# Reshaping a minibinder against HisIE

The target was the histidine biosynthesis bifunctional protein HisIE from Nocardioidaceae: MGGPATSGHPGGRGGAGVTGGLDPAVAARLKHDAAGLVTVVVQDASSRAVRMVGWMDDEALERTLTTGLVTFWSRSRRTVWVKGETSGNRLLVREVRLDCDGDTVLVLADARGPTCHTGADSCFDGPPLDTTGEQG

The starting binder had 65 residues: MSLPPPYGFMDPDYMIALLEEALEELERGLFDGDFTPEEREENIELVKKLLRRWRRRRERRARSS

Here is the predicted structure of the unmutated complex.
């Protein structure tokens, strides 16, 4: 919680989004493929391990930036989906980077899942003894 | 709102290594969670395409420099 410490703050604060929809300055930097999608690699911000690979359209990227929850586009379901909304293994955005060609988005995220959130080795403090109790 | 960087430089060698790791983990099912088996297969194909793209990009940049 250090950086985004605000519980609705990752994009939830006053709907920082003005009208909804992806910020045109961000959208102008994207190089979409023929299906209107960009590719995304999500990397754990601490361990640097890859946590997910997928696709985003403009709506999914906008939701990722405004909510702080990594949101993908599912080609087979033809809808956006939040990583972990079924499994509970969420990816909380810490940083988003766009490669210089604009067709790959790199997201640095903290993995928060039922096992990690229950105070596994990194989350052993369950309740926030020190705010973001990652005992690492 | 923390804006994304304007042009995040991404070292092609770094991206290739990251994507190679991703491919291995996808093939082993380590990214499970919300994927159906078909979605995982789609992502395996995606990573393979990305690897070819970034490898070509590295070669092209080496020639252009």
């Amino acid at each position: 919680m250090g950086g985004p410490a605000t519980s609705g703050h990752p994009g939830g604060r006053g709907g920082a989004g003005v009208t909804g929809g992806l910020d045109p300055a961000v959208a102008a930097r994207l190089k979409h493929d023929a299906a209107g999608l960009v590719t995304v690699v999500v990397q754990d911000a601490s361990s640097r391990a890859v946590r997910m690979v997928g696709w985003m359209d403009d709506e999914a990227l906008e939701r990722t930036l405004t909510t702080g929850l990594v949101t993908f586009w599912s080609r087979s379901r033809r809808t956006v989906w939040v990583k972990g909304e079924t499994s509970g293994n969420r990816l909380l955005v810490r940083e988003v980077r766009l490669d210089c060609d604009g067709d790959t988005v790199l997201v640095l995220a903290d993995a928060r899942g039922p096992t990690c959130h229950t105070g596994a080795d990194s989350c052993f403090d369950g309740p926030p003894l020190d705010t973001t109790g990652e005992q690492g | 709102m923390s804006l994304p960087p304007p042009y995040g430089f991404m070292d092609p060698d770094y991206m290739i290594a990251l994507l190679e790791e991703a491919l291995e983990e996808l093939e082993r099912g380590l990214f499970d969670g919300d994927f159906t088996p078909e979605e995982r297969e789609e992502n395996i194909e995606l990573v393979k395409k990305l690897l070819r793209r970034w490898r070509r990009r590295r070669e092209r940049r080496a020639r252009s420099s």

The site centred on target strands bearing Thr39, Val41, Met52, Val53 and Trp55. Target Trp81, Arg77 and Lys83 lay to one side, and the acidic Asp99, Asp101 and Asp103 to another. The binder met this surface with an N-terminal loop, two helices and their connecting loop.

All structures and outcomes were computed predictions, untested by experiment. Each design was compared with its parent, the best design up to that point.

## The helices and flanking loops

The first design changed alanine 22 to glycine and arginine 57 to glutamate. Ala22 had rested on target Val50, while Arg57 had formed salt bridges with target Asp99, Asp101 and Asp103. The modelled interface deteriorated sharply, and the binder could not be placed reliably. Glutamate was probably repelled by the aspartates, though glycine may also have loosened the first helix.

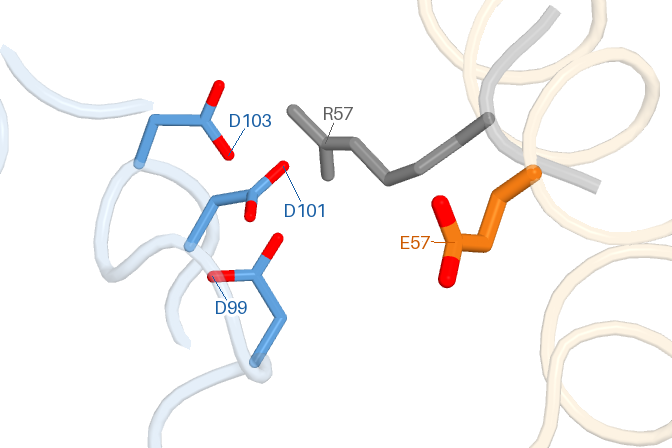
Arginine 57 to glutamate, with the old side chain gray, the new one orange, and target Asp99, Asp101 and Asp103 blue. Dashes in these pictures mark polar contacts in a single prediction; the description keeps to bonds found in a majority of the models.

Next came proline 5 to aspartate and phenylalanine 35 to leucine. In the N-terminal loop, Pro5 had lain against target Arg97; in the connecting loop, Phe35 had touched target Met52 and Trp81. Here the modelled interface deteriorated. Leu35 kept the same partners, whereas Asp5 only grazed target Arg48. Losing proline's packing or rigidity may have mattered, but neither change was tested alone.

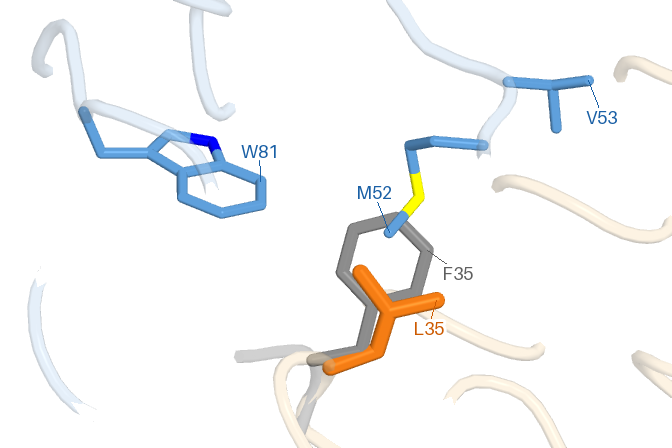
Phenylalanine 35 to leucine, beside target Met52, Val53 and Trp81.

Another design paired methionine 10 to glutamate with leucine 46 to phenylalanine. Met10 had lain along target Arg97, Leu98 and Asp99, and Leu46, in the second helix, along target Val53, Gly54 and Trp55. A large deterioration of the modelled interface followed, leaving no trustworthy pose. A negative charge near target Asp99, a bulky ring against the strand, or both could have been responsible.

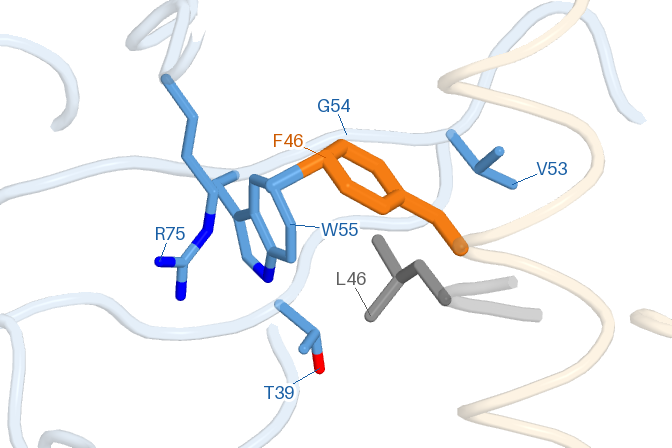
Leucine 46 to phenylalanine, with target Thr39, Val53, Gly54 and Trp55.

Glutamate 21 to phenylalanine altered a first-helix residue that had brushed target Ala49 and Val50. The modelled interface deteriorated. The ring found no lasting partner, suggesting that this edge offered no pocket for a large hydrophobic group.

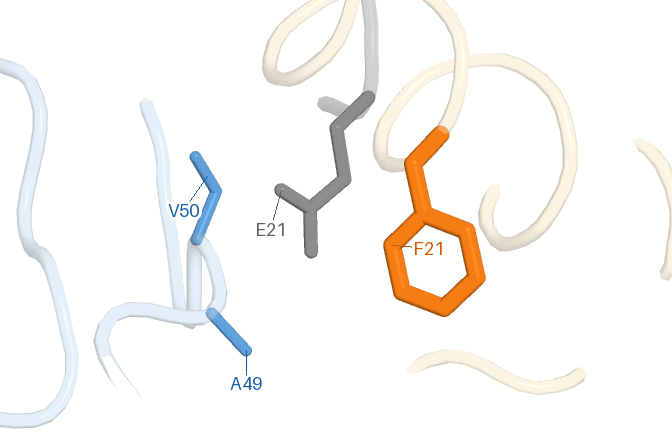
Glutamate 21 to phenylalanine, near target Ala49 and Val50.

In the second helix, asparagine 43 to histidine replaced a residue in faint contact with target Val53 and Gly54. The modelled interface improved, and this design became the parent. His43 settled against target Trp55, probably because its ring offered the tryptophan a broader surface while remaining polar.

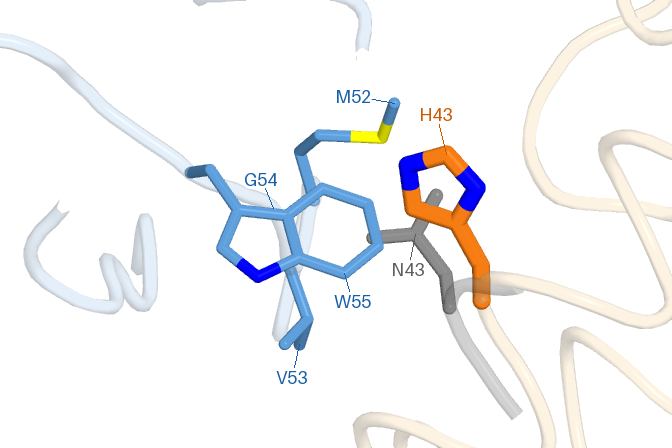
Asparagine 43 to histidine, along target Met52, Val53, Gly54 and Trp55.

Proline 5 to tryptophan was then combined with leucine 46 to lysine. Pro5 had only skimmed target Arg97 in this parent, while Leu46 had covered target Val53, Gly54 and Trp55. The modelled interface deteriorated severely, and no dependable pose emerged. Burying a charge against that nonpolar stretch was a plausible cause, although the tryptophan could have contributed.

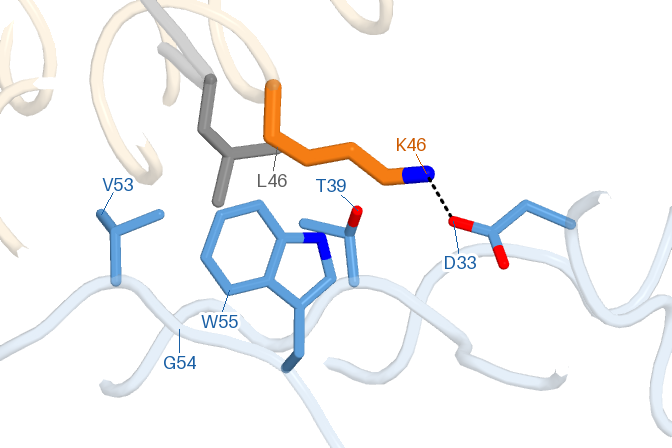
Leucine 46 to lysine, with target Thr39, Val53, Gly54 and Trp55.

## The N-terminus and connecting loop

Leucine 3 to valine shortened a side chain that had reached target Arg48 and Leu108. With this change, the modelled interface deteriorated. Val3 made no persistent contact, probably for lack of reach. Binder Asp34 gained contacts with target Trp81 and Gly84, but these apparently did not compensate.

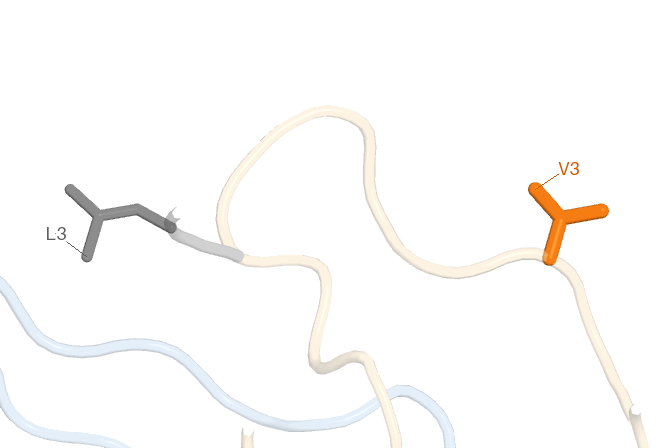
Leucine 3 to valine, with the old binder overlaid on the new pose and no target residue near enough to draw.

The following design changed tyrosine 7, aspartate 32 and glutamate 42 to phenylalanine. Tyr7 had lightly touched target Leu98, Asp32 had grazed target Met52 and Lys83, and Glu42 had leaned on target Trp55 and Arg75. The modelled interface deteriorated greatly. With no reliable pose the cause was unclear, though removing acids near the target's basic residues may have cost some attraction.

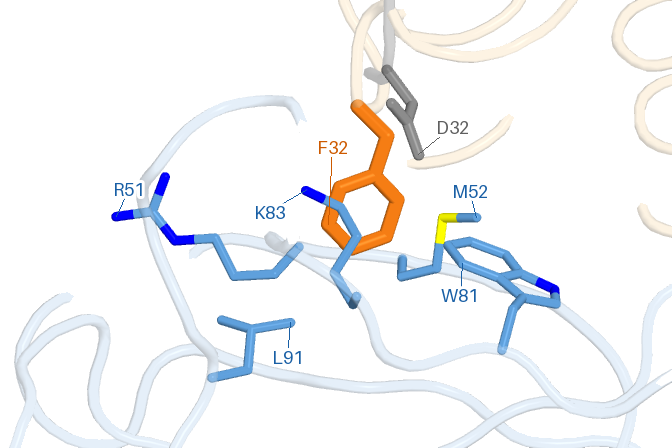
Aspartate 32 to phenylalanine, overlaid on the parent's pose near target Arg51, Met52, Trp81 and Lys83.

Glutamate 25 to lysine, phenylalanine 31 to leucine and glycine 33 to glutamate came together. Of the old residues, only Phe31 had held steady contacts, with target Val50, Arg51 and Met52. This combination improved the modelled interface and was carried forward. Lys25 hydrogen-bonded to the backbone of target Val50, and Leu31 stayed on target Val50 and Arg51. Glu33 formed a salt bridge with target Lys83 and hydrogen bonds with target Ser87 and Asn89. Giving idle positions polar partners probably helped, but no single change could be credited.

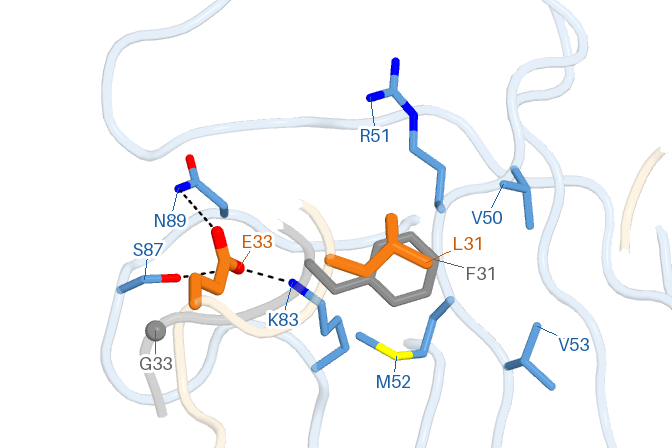
Phenylalanine 31 to leucine and glycine 33 to glutamate, with target Val50, Arg51, Lys83, Ser87 and Asn89.

## The helix faces over the target's strands

One design combined glutamate 21 to valine, histidine 43 to phenylalanine and valine 47 to tryptophan. Glu21 and His43 had hydrogen-bonded to the target backbone at Val50 and Val53, respectively; His43 had also touched target Trp55, and Val47 target Val53. The result was a deterioration of the modelled interface. Val21 still touched target Val50 and both new rings spread onto target Thr39, but those hydrogen bonds vanished. The binder shifted, losing N-terminal contacts with target Arg29, Leu98 and Cys100. Broader packing apparently could not offset these losses.

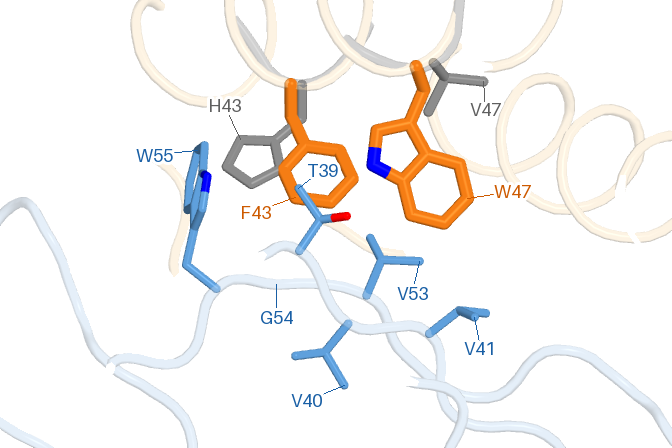
Histidine 43 to phenylalanine and valine 47 to tryptophan, with the old binder overlaid on the new pose near target Thr39, Val41, Val53 and Trp55.

Leucine 18 to histidine accompanied glutamate 21 to threonine in the first helix. Leu18 had sat on target Val41 and Gln43, and Glu21 on target Val50. The modelled interface deteriorated. His18 moved to target Arg48 and Ala49, Thr21 disengaged, and the binder shifted. A polar ring may have suited target Val41 poorly, while threonine perhaps lacked glutamate's reach.

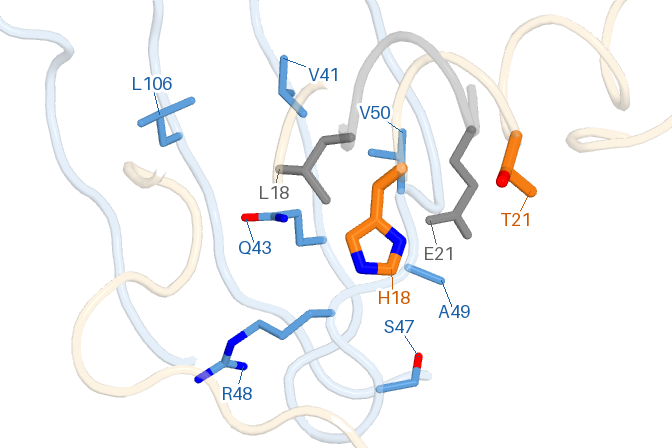
Leucine 18 to histidine and glutamate 21 to threonine, among target Val41, Gln43, Arg48, Ala49 and Val50.

## The loops and their neighbouring helices

Glycine 8 to proline altered a residue whose backbone had hydrogen-bonded with those of target Leu98 and Cys100. The modelled interface was essentially unchanged, and the parent was kept. Proline, which has no backbone amide hydrogen, lost those bonds. New packing elsewhere, including binder Tyr7 on target Arg97, may have compensated.

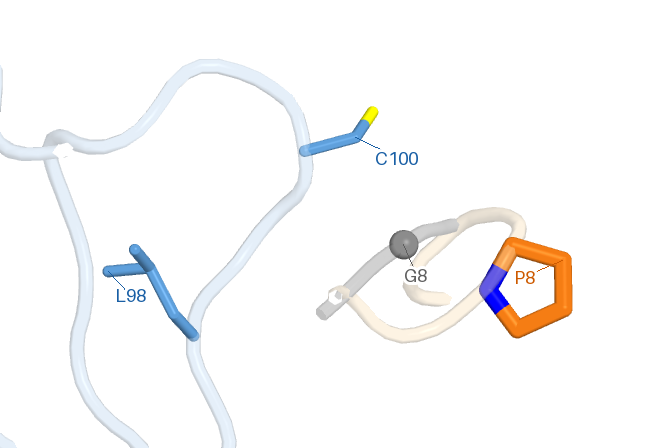
Glycine 8 to proline, beside target Leu98 and Cys100.

Leucine 19 to isoleucine was tried with phenylalanine 35 to leucine. Leu19 had contacted target Val53, and Phe35 target Met52 and Trp81. The modelled interface improved, so both changes entered the parent. Ile19 only brushed target Val41 and Leu35 retained the ring's partners, but neighbouring binder Asp34 gained hydrogen bonds to the target backbone at Gly84 and Ser87. The connecting loop may have seated better. Since Leu35 had also appeared in a design that deteriorated, it was no guarantee of improvement.

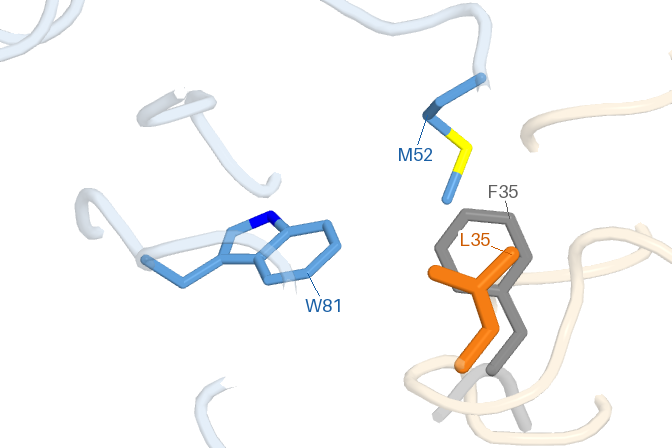
Phenylalanine 35 to leucine, against target Met52 and Trp81.

Near opposite ends of the binder came proline 5 to glutamate and arginine 61 to alanine. Pro5 had touched target Val96 and hydrogen-bonded through its backbone to target Arg29; Arg61 had lacked a regular partner. The modelled interface held about level, and neither change was kept. Neither new residue engaged the target, and the loop's backbone bonds to target Leu98 disappeared, again suggesting that they were dispensable.

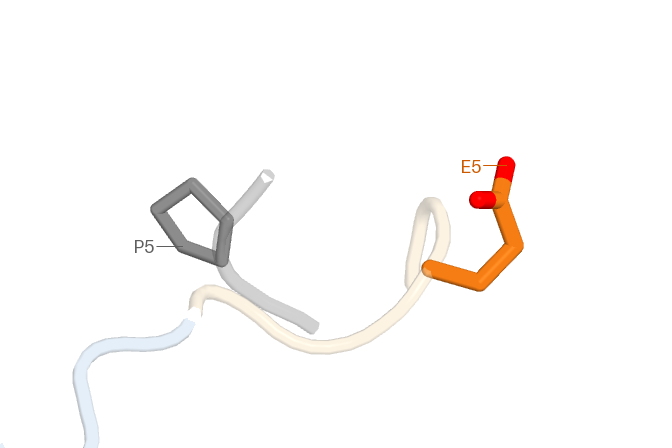
Proline 5 to glutamate, with the old binder overlaid on the new pose and no target residue within drawing distance.

## The first helix and the loop before it

Tyrosine 7 to arginine was paired with leucine 18 to tyrosine. Tyr7 had rested on target Arg29 and Leu98, and Leu18 among target Val41, Gln43 and Val50. The modelled interface deteriorated steeply. In a shifted pose, Arg7 had no stable partner and Tyr18 lay against target Arg48 and Ala49. The ring may not have fitted leucine's space, and target Arg29 may have repelled the new arginine.

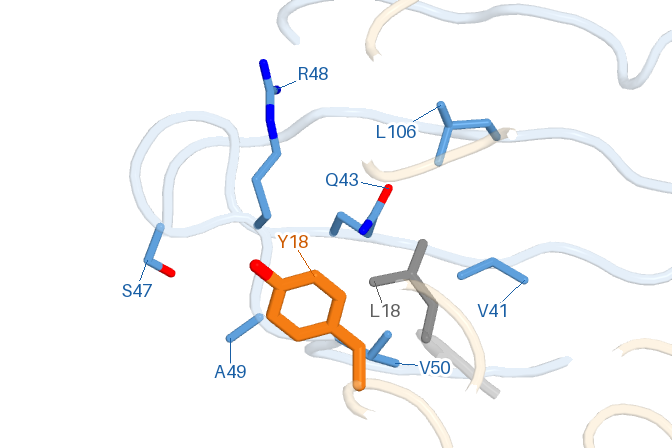
Leucine 18 to tyrosine, with target Val41, Gln43, Arg48, Ala49 and Val50.

Leucine 18 to methionine came with glutamate 21 to proline. Leu18 had occupied the same patch, while Glu21 had touched target Ala49 and bonded to the backbone of target Val50. Together the changes produced a large deterioration in the modelled interface. The binder shifted, Met18 met target Arg48, and Pro21 lost contact. Proline probably distorted the helix, so methionine's own effect remained uncertain.

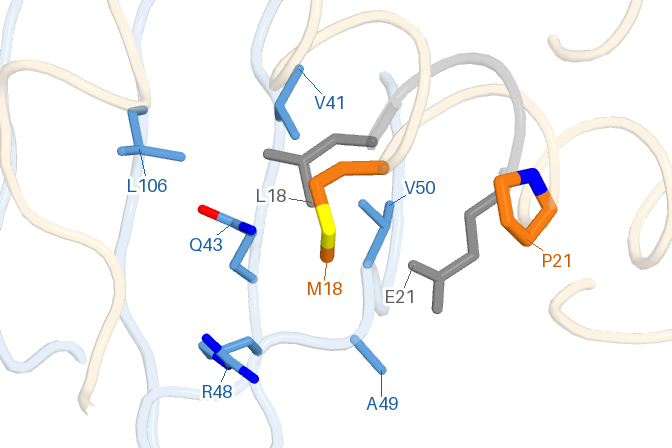
Leucine 18 to methionine and glutamate 21 to proline, near target Val41, Gln43, Arg48 and Val50.

Phenylalanine 9 to tyrosine was joined by glutamate 21 to aspartate. Phe9 had skimmed target Cys100, and Glu21 had engaged target Ala49 and Val50. The modelled interface stayed much the same, and the parent remained. Tyr9 grazed target Asp99 and Cys100, while Asp21 still touched target Val50. Binder Lys25 lost its hydrogen bond to that valine, perhaps balanced by one gained between binder Tyr14 and target Arg48.

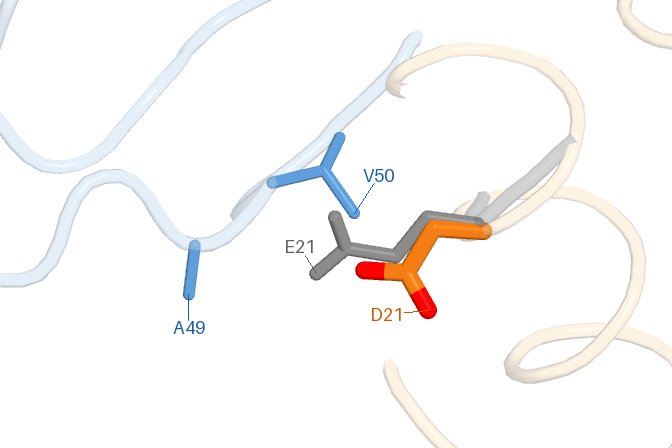
Glutamate 21 to aspartate, beside target Ala49 and Val50.

## The whole interface

The best design carried leucine 19 to isoleucine, glutamate 25 to lysine, phenylalanine 31 to leucine, glycine 33 to glutamate, phenylalanine 35 to leucine and asparagine 43 to histidine. Its modelled interface was greatly improved over the start and was predicted with confidence.

Its sequence was: MSLPPPYGFMDPDYMIALIEEALEKLERGLLDEDLTPEEREEHIELVKKLLRRWRRRRERRARSS

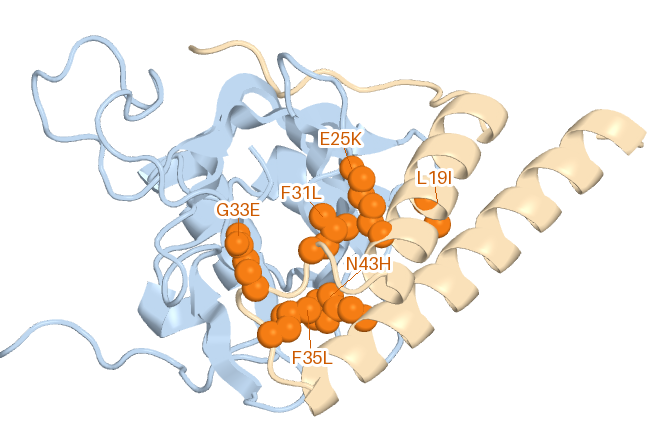
The final complex, with the target pale blue, the binder pale orange and side chains that differ from the start as orange spheres.

The predictions favored moderately sized aliphatic side chains at the centre: binder Leu18 on target Val41 and Val50, and binder Leu46 and Val47 around target Val53. Beside them, histidine at binder position 43, against target Trp55, was the only change shown to help on its own.

Around this centre, they favored polar groups with matching partners. Binder Glu21 and Lys25 bonded to the backbone of target Val50. Binder Glu33 and Asp34 met target Lys83, with binder Leu35 nearby on target Met52 and Trp81, and binder Glu39 paired with target Arg77. Binder Arg53 and Arg57 faced the target's acidic patch. The N-terminal loop tolerated some changes at positions 5, 8 and 9, although leucine was preferred to valine at position 3.

The predictions disfavored phenylalanine at binder position 21. With less certainty, because these changes came in combinations, they also argued against replacing Leu18, putting charge or bulk at position 46, crowding positions 43 and 47 with larger rings, making position 57 acidic, and introducing glycine or proline into the first helix.